How can a small protein grip a surface that is partly oily and partly charged? This site on CheB, a chemotaxis response regulator from Oxalobacteraceae, offers nonpolar side chains on helices, with charged and polar groups around them and loops alongside. A binder must cover the nonpolar surface without stripping water from polar groups and leaving them unpartnered.

Target sequence: MEQLQKIATPSTFTCPECQGTLWELREPQPQRFRCHTGHSFMARILGELQHEKAEDAIWAAVRALQEKEQLFASLAAKATAWLHPGAASEYTQKARQAREQAELLKRVLLA

Starting minibinder, 76 residues: SNEEMDELLQSVIRAIKKGAPLSEIVKMLKELFKIVEDEATAAKILVQLVPVADGNPELLEEIVEAFQEYRKEKRS

All structures and binding changes here are computed predictions, not laboratory observations. Each trial makes its replacements in the incumbent, the best design so far, and is judged against it.

## Trial 1

Q: What do A40Y and Q68L do to the starting design?

A: The variant is expected to be a stronger binder and becomes the incumbent. Tyr40 rests against target Lys53, as alanine did, while Leu68 keeps target Val108 and adds Ala111. Leucine plausibly suits these nonpolar neighbours better than glutamine, though either replacement could supply the gain.

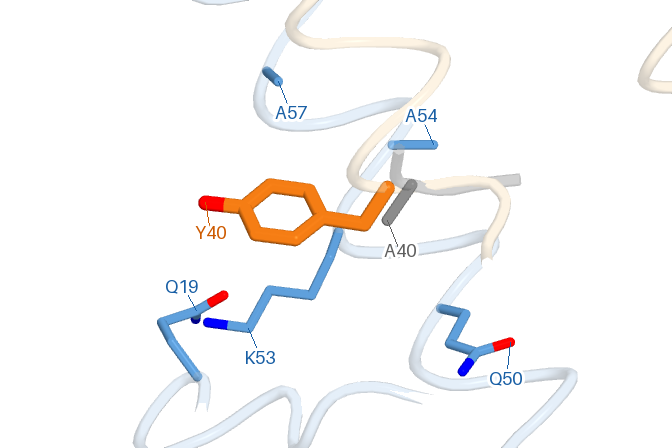
A40Y near target Gln19, Gln50 and Lys53, with the old side chain gray, the new one orange and target residues blue. Here and below, any dashes link polar atoms that lie close in one sampled model; the text follows the consensus of the predictions, so the two can differ.

## Trial 2

Q: What follows from N2I with D54E?

A: Predicted binding is about the same, so the incumbent stays. In a binder loop, the longer Glu54 trades contacts with target Gln97 and Gln101 for a salt bridge to Lys68, perhaps an even exchange. Ile2 only grazes target Thr21.

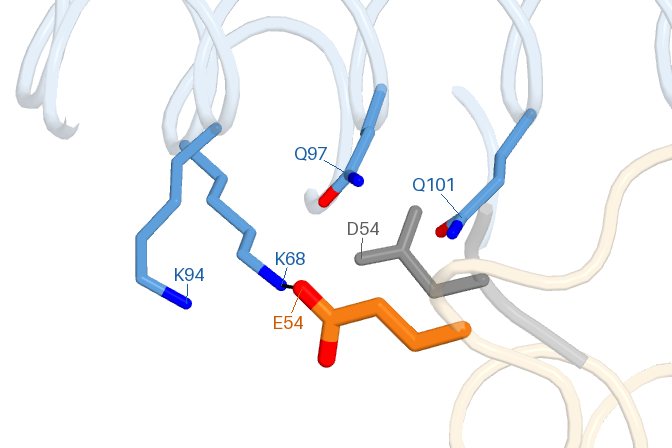
D54E among target Lys68, Lys94, Gln97 and Gln101.

## Trial 3

Q: And if D54E comes with F67Q?

A: This pair is expected to make a stronger binder, and both replacements carry forward. Glu54 now bridges target Lys68 and Lys94, while Gln67 in helix 4 keeps target Val108 but loses phenylalanine's contact with Ile58. The paired charges may help, but the previous trial cautions against crediting Glu54 alone.

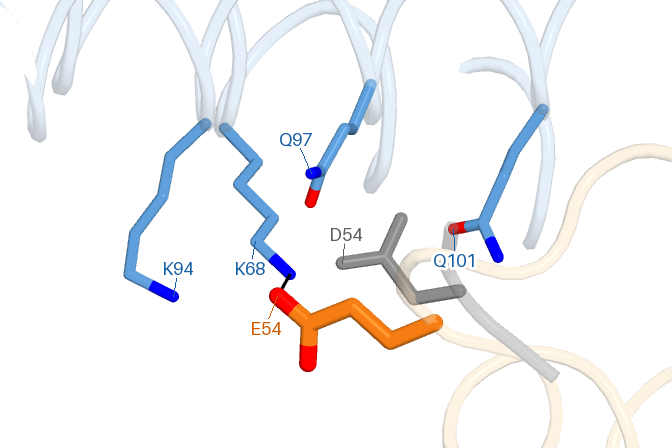
D54E with target Lys68, Lys94, Gln97 and Gln101.

## Trial 4

Q: How do D38P and A43Q fare?

A: A much weaker binder is expected, with no reliably modelled complex. In the incumbent, loop residue Asp38 hydrogen-bonds to the backbone of target Thr14, and Ala43 in helix 3 sits against target Ala54 and Ile58. Proline cannot supply that bond, and glutamine may crowd the helices.

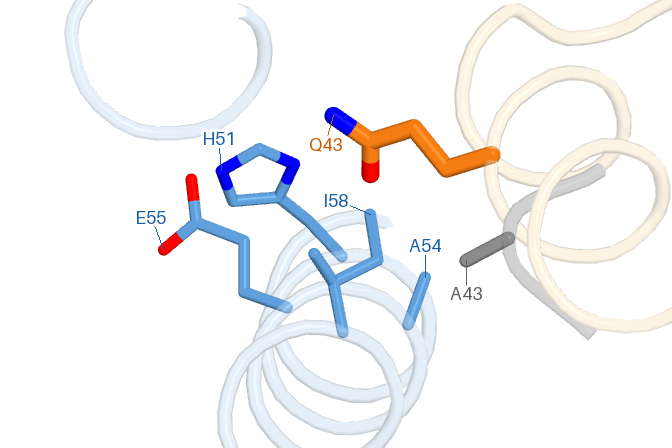
A43Q beside target Ala54 and Ile58.

## Trial 5

Q: What about T41V with V64A?

A: Little change in binding is predicted, and neither is kept. Val41 lacks threonine's hydrogen bond to target Thr14, while the smaller Ala64 holds target Leu104 but no longer reaches Val108. Both lost contacts appear dispensable here.

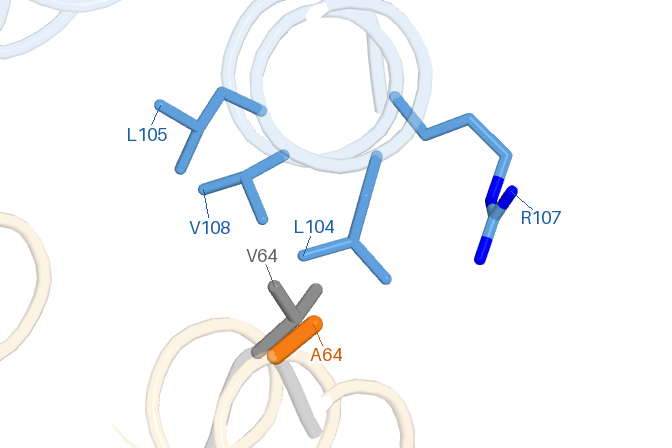
V64A near target Leu104 and Val108.

## Trial 6

Q: Where do D38L and R71K lead?

A: The design is expected to be a far weaker binder, and its placement is uncertain. Leucine removes Asp38's hydrogen-bonding group. Arg71 in helix 4 ordinarily pairs with target Glu55 and leans on Val108; lysine keeps the charge but may not manage both contacts.

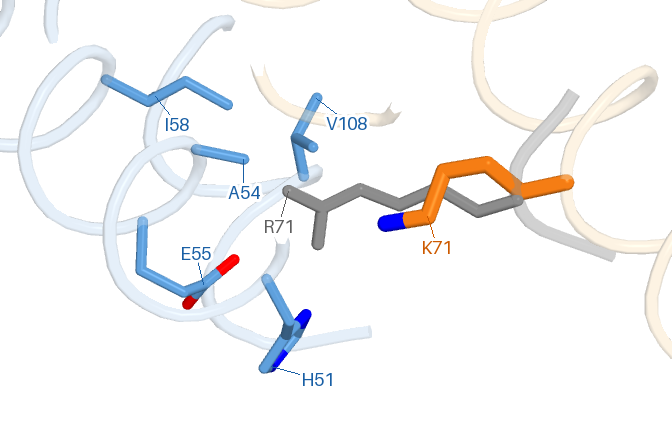
R71K laid onto the earlier design's pose, near target Glu55 and Val108.

## Trial 7

Q: What comes of P51L and R75H?

A: The variant is expected to bind about as well, leaving the incumbent in place. Leu51 gains a nonpolar contact with target Leu65 as binder Val50 loses its own, so the two may cancel. Binder position 75 stays peripheral.

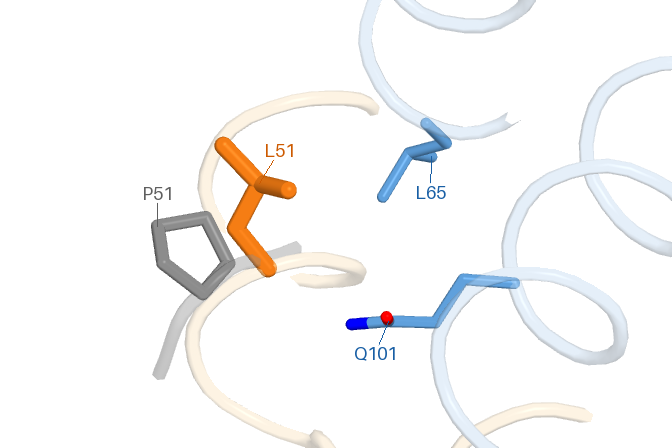
P51L beside target Leu65 and Gln101.

## Trial 8

Q: How does the binder respond to D38S and Y40Q?

A: It is expected to be much weaker, and no dependable arrangement emerges. The incumbent's Tyr40 lies against target Pro16, Gln50 and Lys53 and hydrogen-bonds to Gln19. Glutamine lacks that broad ring, and Ser38 may be too short to reach the target backbone.

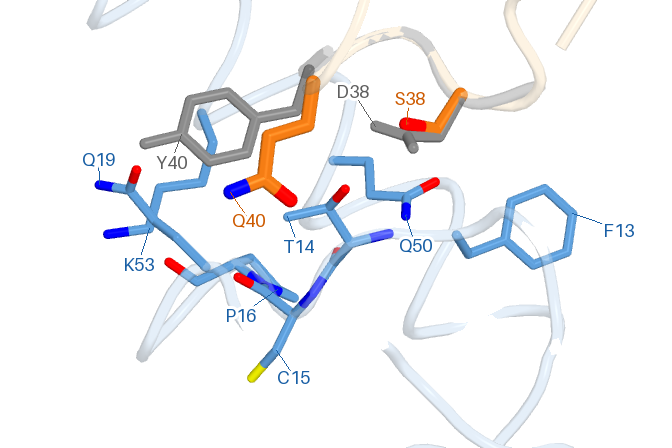
Y40Q and D38S laid onto the earlier design's pose, near target Thr14, Pro16, Gln19 and Lys53.

## Trial 9

Q: What is the effect of E39L with K44Q?

A: A weaker binder is expected. Leu39 still touches target His51 but loses glutamate's hydrogen bond to it, which may outweigh any relief from repulsion by target Glu55. Gln44 also gives up lysine's faint contacts with target Thr14 and Gln19.

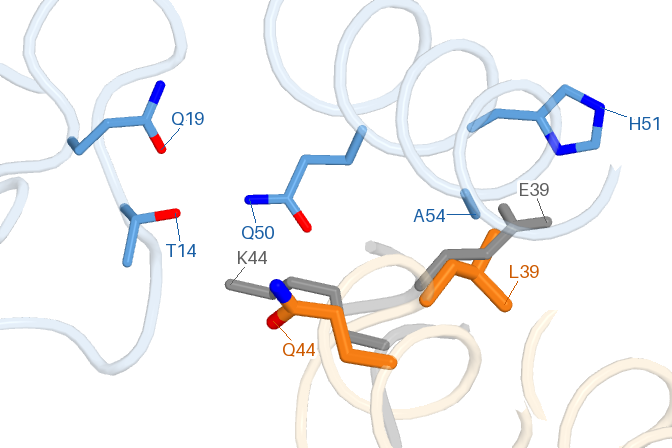
E39L and K44Q with target Thr14, Gln19 and His51.

## Trial 10

Q: How do E37N and V50W compare with the incumbent?

A: Predicted binding is roughly level, so neither is adopted. Asn37 stays against target Thr12 and Phe13, adding a hydrogen bond to Thr12. Trp50 keeps target Leu65 and Leu105 and spreads onto Leu104, but binder Leu60 loses that contact, possibly offsetting the extra coverage.

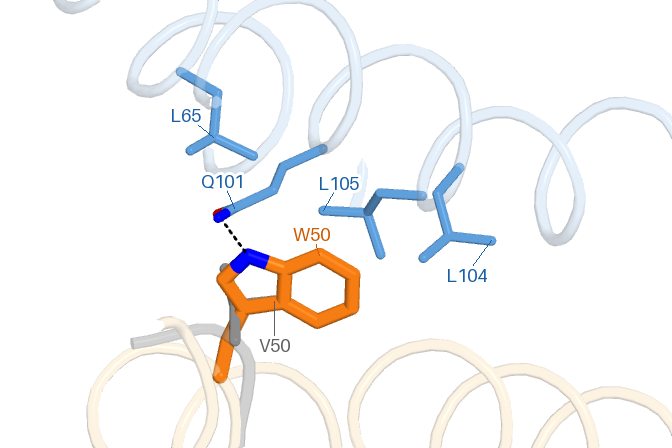
V50W among target Leu65, Gln101, Leu104 and Leu105.

## Trial 11

Q: What happens with E39S and A43V?

A: The result is expected to be a far weaker binder, with no trustworthy bound structure. Serine may fall short of target His51, and branched valine may not fit where Ala43 meets target Ala54 and Ile58. Crowding would also fit A43Q, though neither trial isolates it.

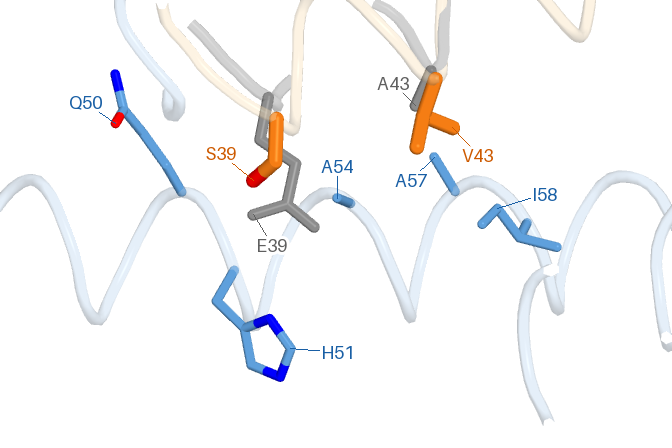
E39S and A43V near target His51, Ala54 and Ile58.

## Trial 12

Q: What do V50P and L68A bring?

A: They are expected to give a much weaker binder. Pro50 loses target Leu65 and the backbone hydrogen bond to Gln101, and proline may distort helix 3. Shrinking Leu68 to alanine also removes its contact with target Val108.

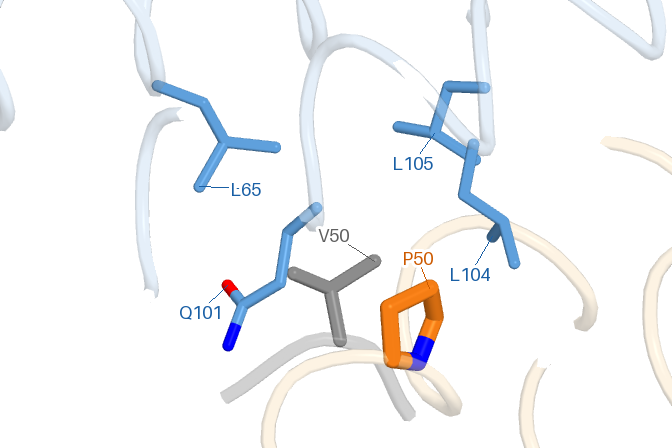
V50P with target Leu65, Gln101 and Leu105.

## Trial 13

Q: Suppose the replacements are D38W and E39H?

A: The expectation is a weaker binder. Trp38 lies against target Phe13, Gly47 and Gln50 but makes no bond to Thr14, and His39 merely brushes target His51. Added bulk apparently does not repay the lost hydrogen bonds.

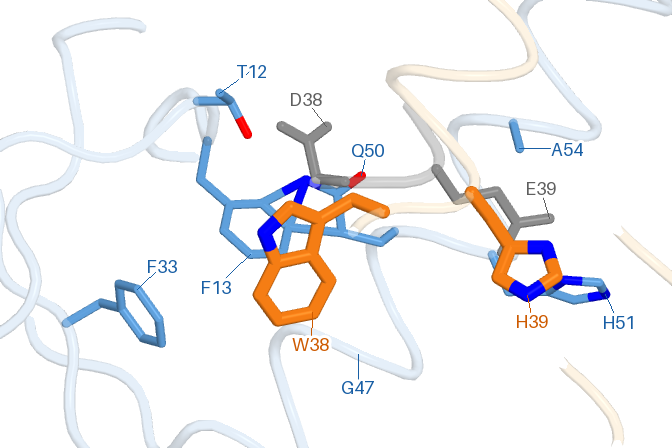
D38W and E39H near target Phe13, Gly47, Gln50 and His51.

## Trial 14

Q: How does L46F with R75Y turn out?

A: This variant is expected to be a much weaker binder. Leu46 in helix 3 nestles against target Ile58 and Leu105, whereas neither new ring finds a lasting contact and the binder shifts position. Phenylalanine is also nonpolar, so shape may be the difficulty.

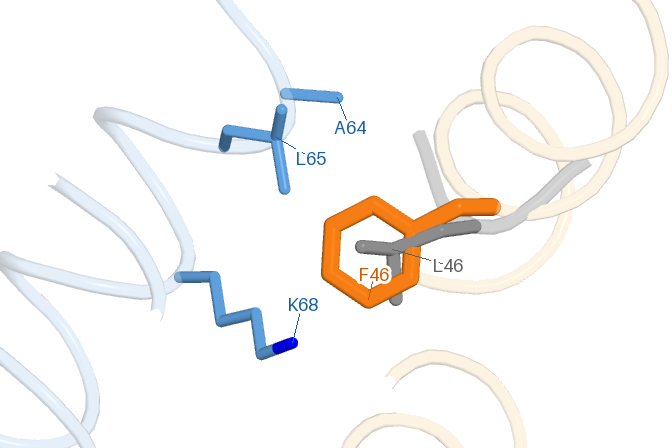
L46F with the old binder laid onto the new pose, near target Ala64, Leu65 and Lys68.

## Trial 15

Q: What changes with D38N and E65S?

A: An about equally strong binder is expected, and the incumbent remains. Asn38 keeps target Phe13 and bonds to the backbone of Thr12 instead of Thr14, suggesting that hydrogen bonding matters more here than charge. Ser65 drops a salt bridge to target Arg107 without evident cost.

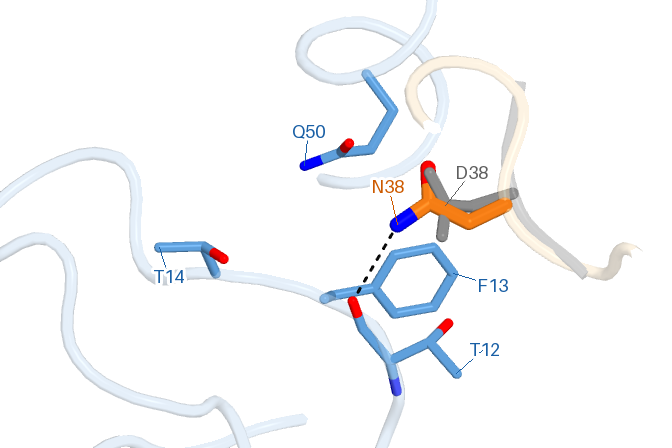
D38N beside target Thr12, Phe13 and Thr14.

## Trial 16

Q: What results from L46R and P57E?

A: A far weaker binder is expected, and it cannot be placed with confidence. Arginine would bring a charge against nonpolar target Ile58 and Leu105, a likely penalty. Pro57 only skims target Glu100 and Leu104, although glutamate there might add repulsion.

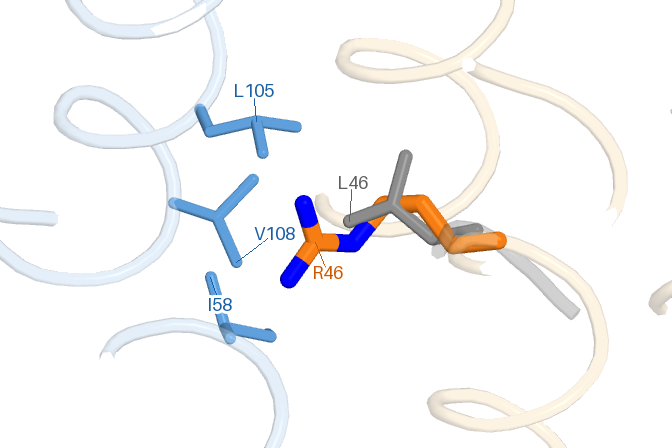
L46R laid onto the earlier design's pose, near target Ile58, Leu105 and Val108.

## Trial 17

Q: Where do E54H and L68F leave the design?

A: It is expected to be a much weaker binder. His54 forfeits the salt bridges to target Lys68 and Lys94, while Phe68 extends from target Val108 onto Arg107 and Ala111. The lost charge pairing seems the likelier cause, though the ring is not cleared.

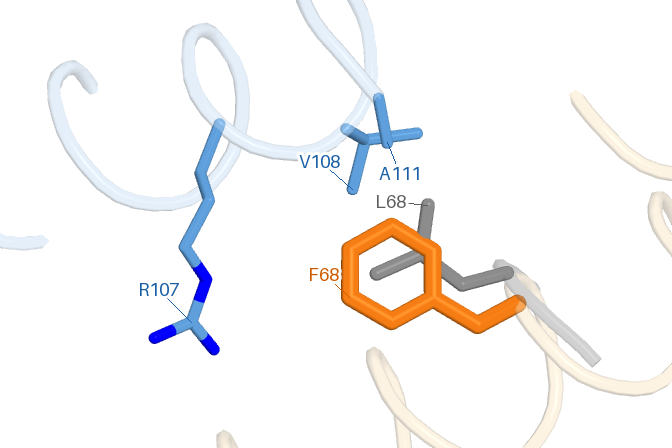
L68F beside target Arg107, Val108 and Ala111.

## Trial 18

Q: What about A53D together with L60Y?

A: Much weaker binding is predicted. Tyr60 keeps leucine's contacts with target Gln101 and Leu104 and adds a hydrogen bond to Gln101, while Asp53 loses alanine's light touch there. Binder Glu54 also loses its bridge to target Lys68. The local contacts do not explain so large a drop.

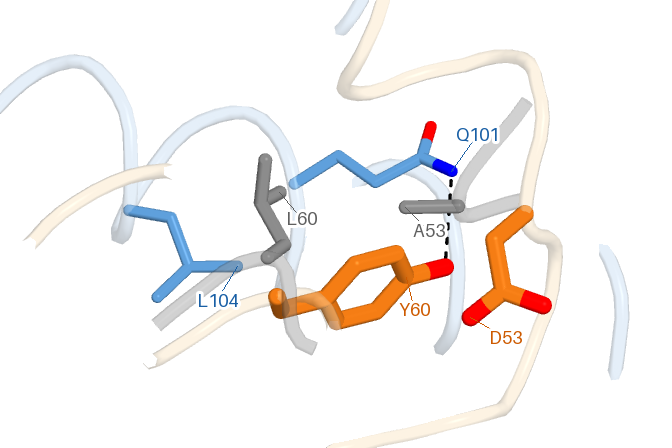
L60Y and A53D near target Gln101 and Leu104.

## Trial 19

Q: How do E61D and R71Q perform?

A: The pair is expected to yield a far weaker binder, of uncertain orientation. In the incumbent's helix 4, Glu61 pairs with target Arg107, and Arg71 with target Glu55. Aspartate may be too short for the first bridge, and neutral glutamine cannot form the second.

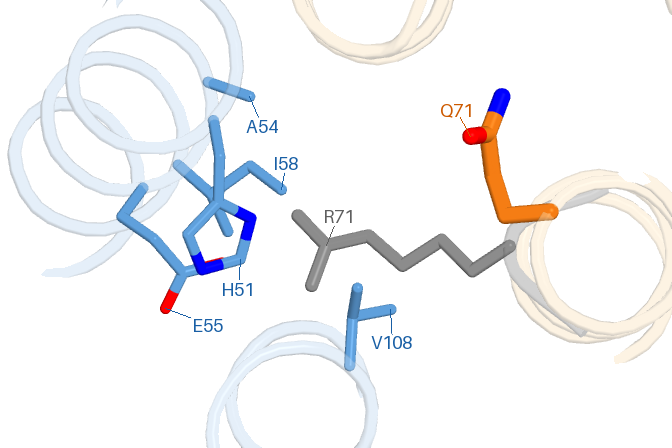
R71Q laid onto the earlier design's pose, near target Glu55 and Val108.

## What the target asks of a binder

The best design is the incumbent from trial 3, carrying A40Y, D54E, F67Q and Q68L. It is expected to be a much stronger binder than the start, and its interface is modelled with confidence.

Final sequence: SNEEMDELLQSVIRAIKKGAPLSEIVKMLKELFKIVEDEYTAAKILVQLVPVAEGNPELLEEIVEAQLEYRKEKRS

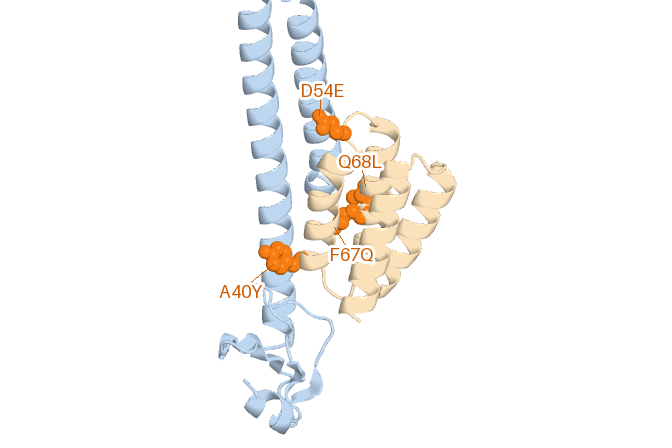
The whole final complex, with the target pale blue, the binder pale orange and side chains that differ from the start as orange spheres.

The predictions favor a closely fitted nonpolar centre: small Ala43 against target Ala54 and Ile58, Leu46 against target Ile58 and Leu105, Val50 against target Leu65, and Leu68 against target Val108. Toward the target's loop, they favor a compact hydrogen-bonding residue at binder position 38, aspartate or asparagine, and a tyrosine ring at 40. Around the edge, they favor matched partners: Glu39 for target His51, Glu54 for target Lys68 and Lys94, Glu61 for target Arg107, and Arg71 for target Glu55.

Because replacements come in pairs, each preference is an inference. With that caution, the predictions argue against enlarging binder position 43, putting a ring or charge at 46, placing proline at 50, or removing the charges at 54 and 71. Extra bulk at 50 or 51 brings no predicted gain, suggesting that fit and polar pairing count for more here than size.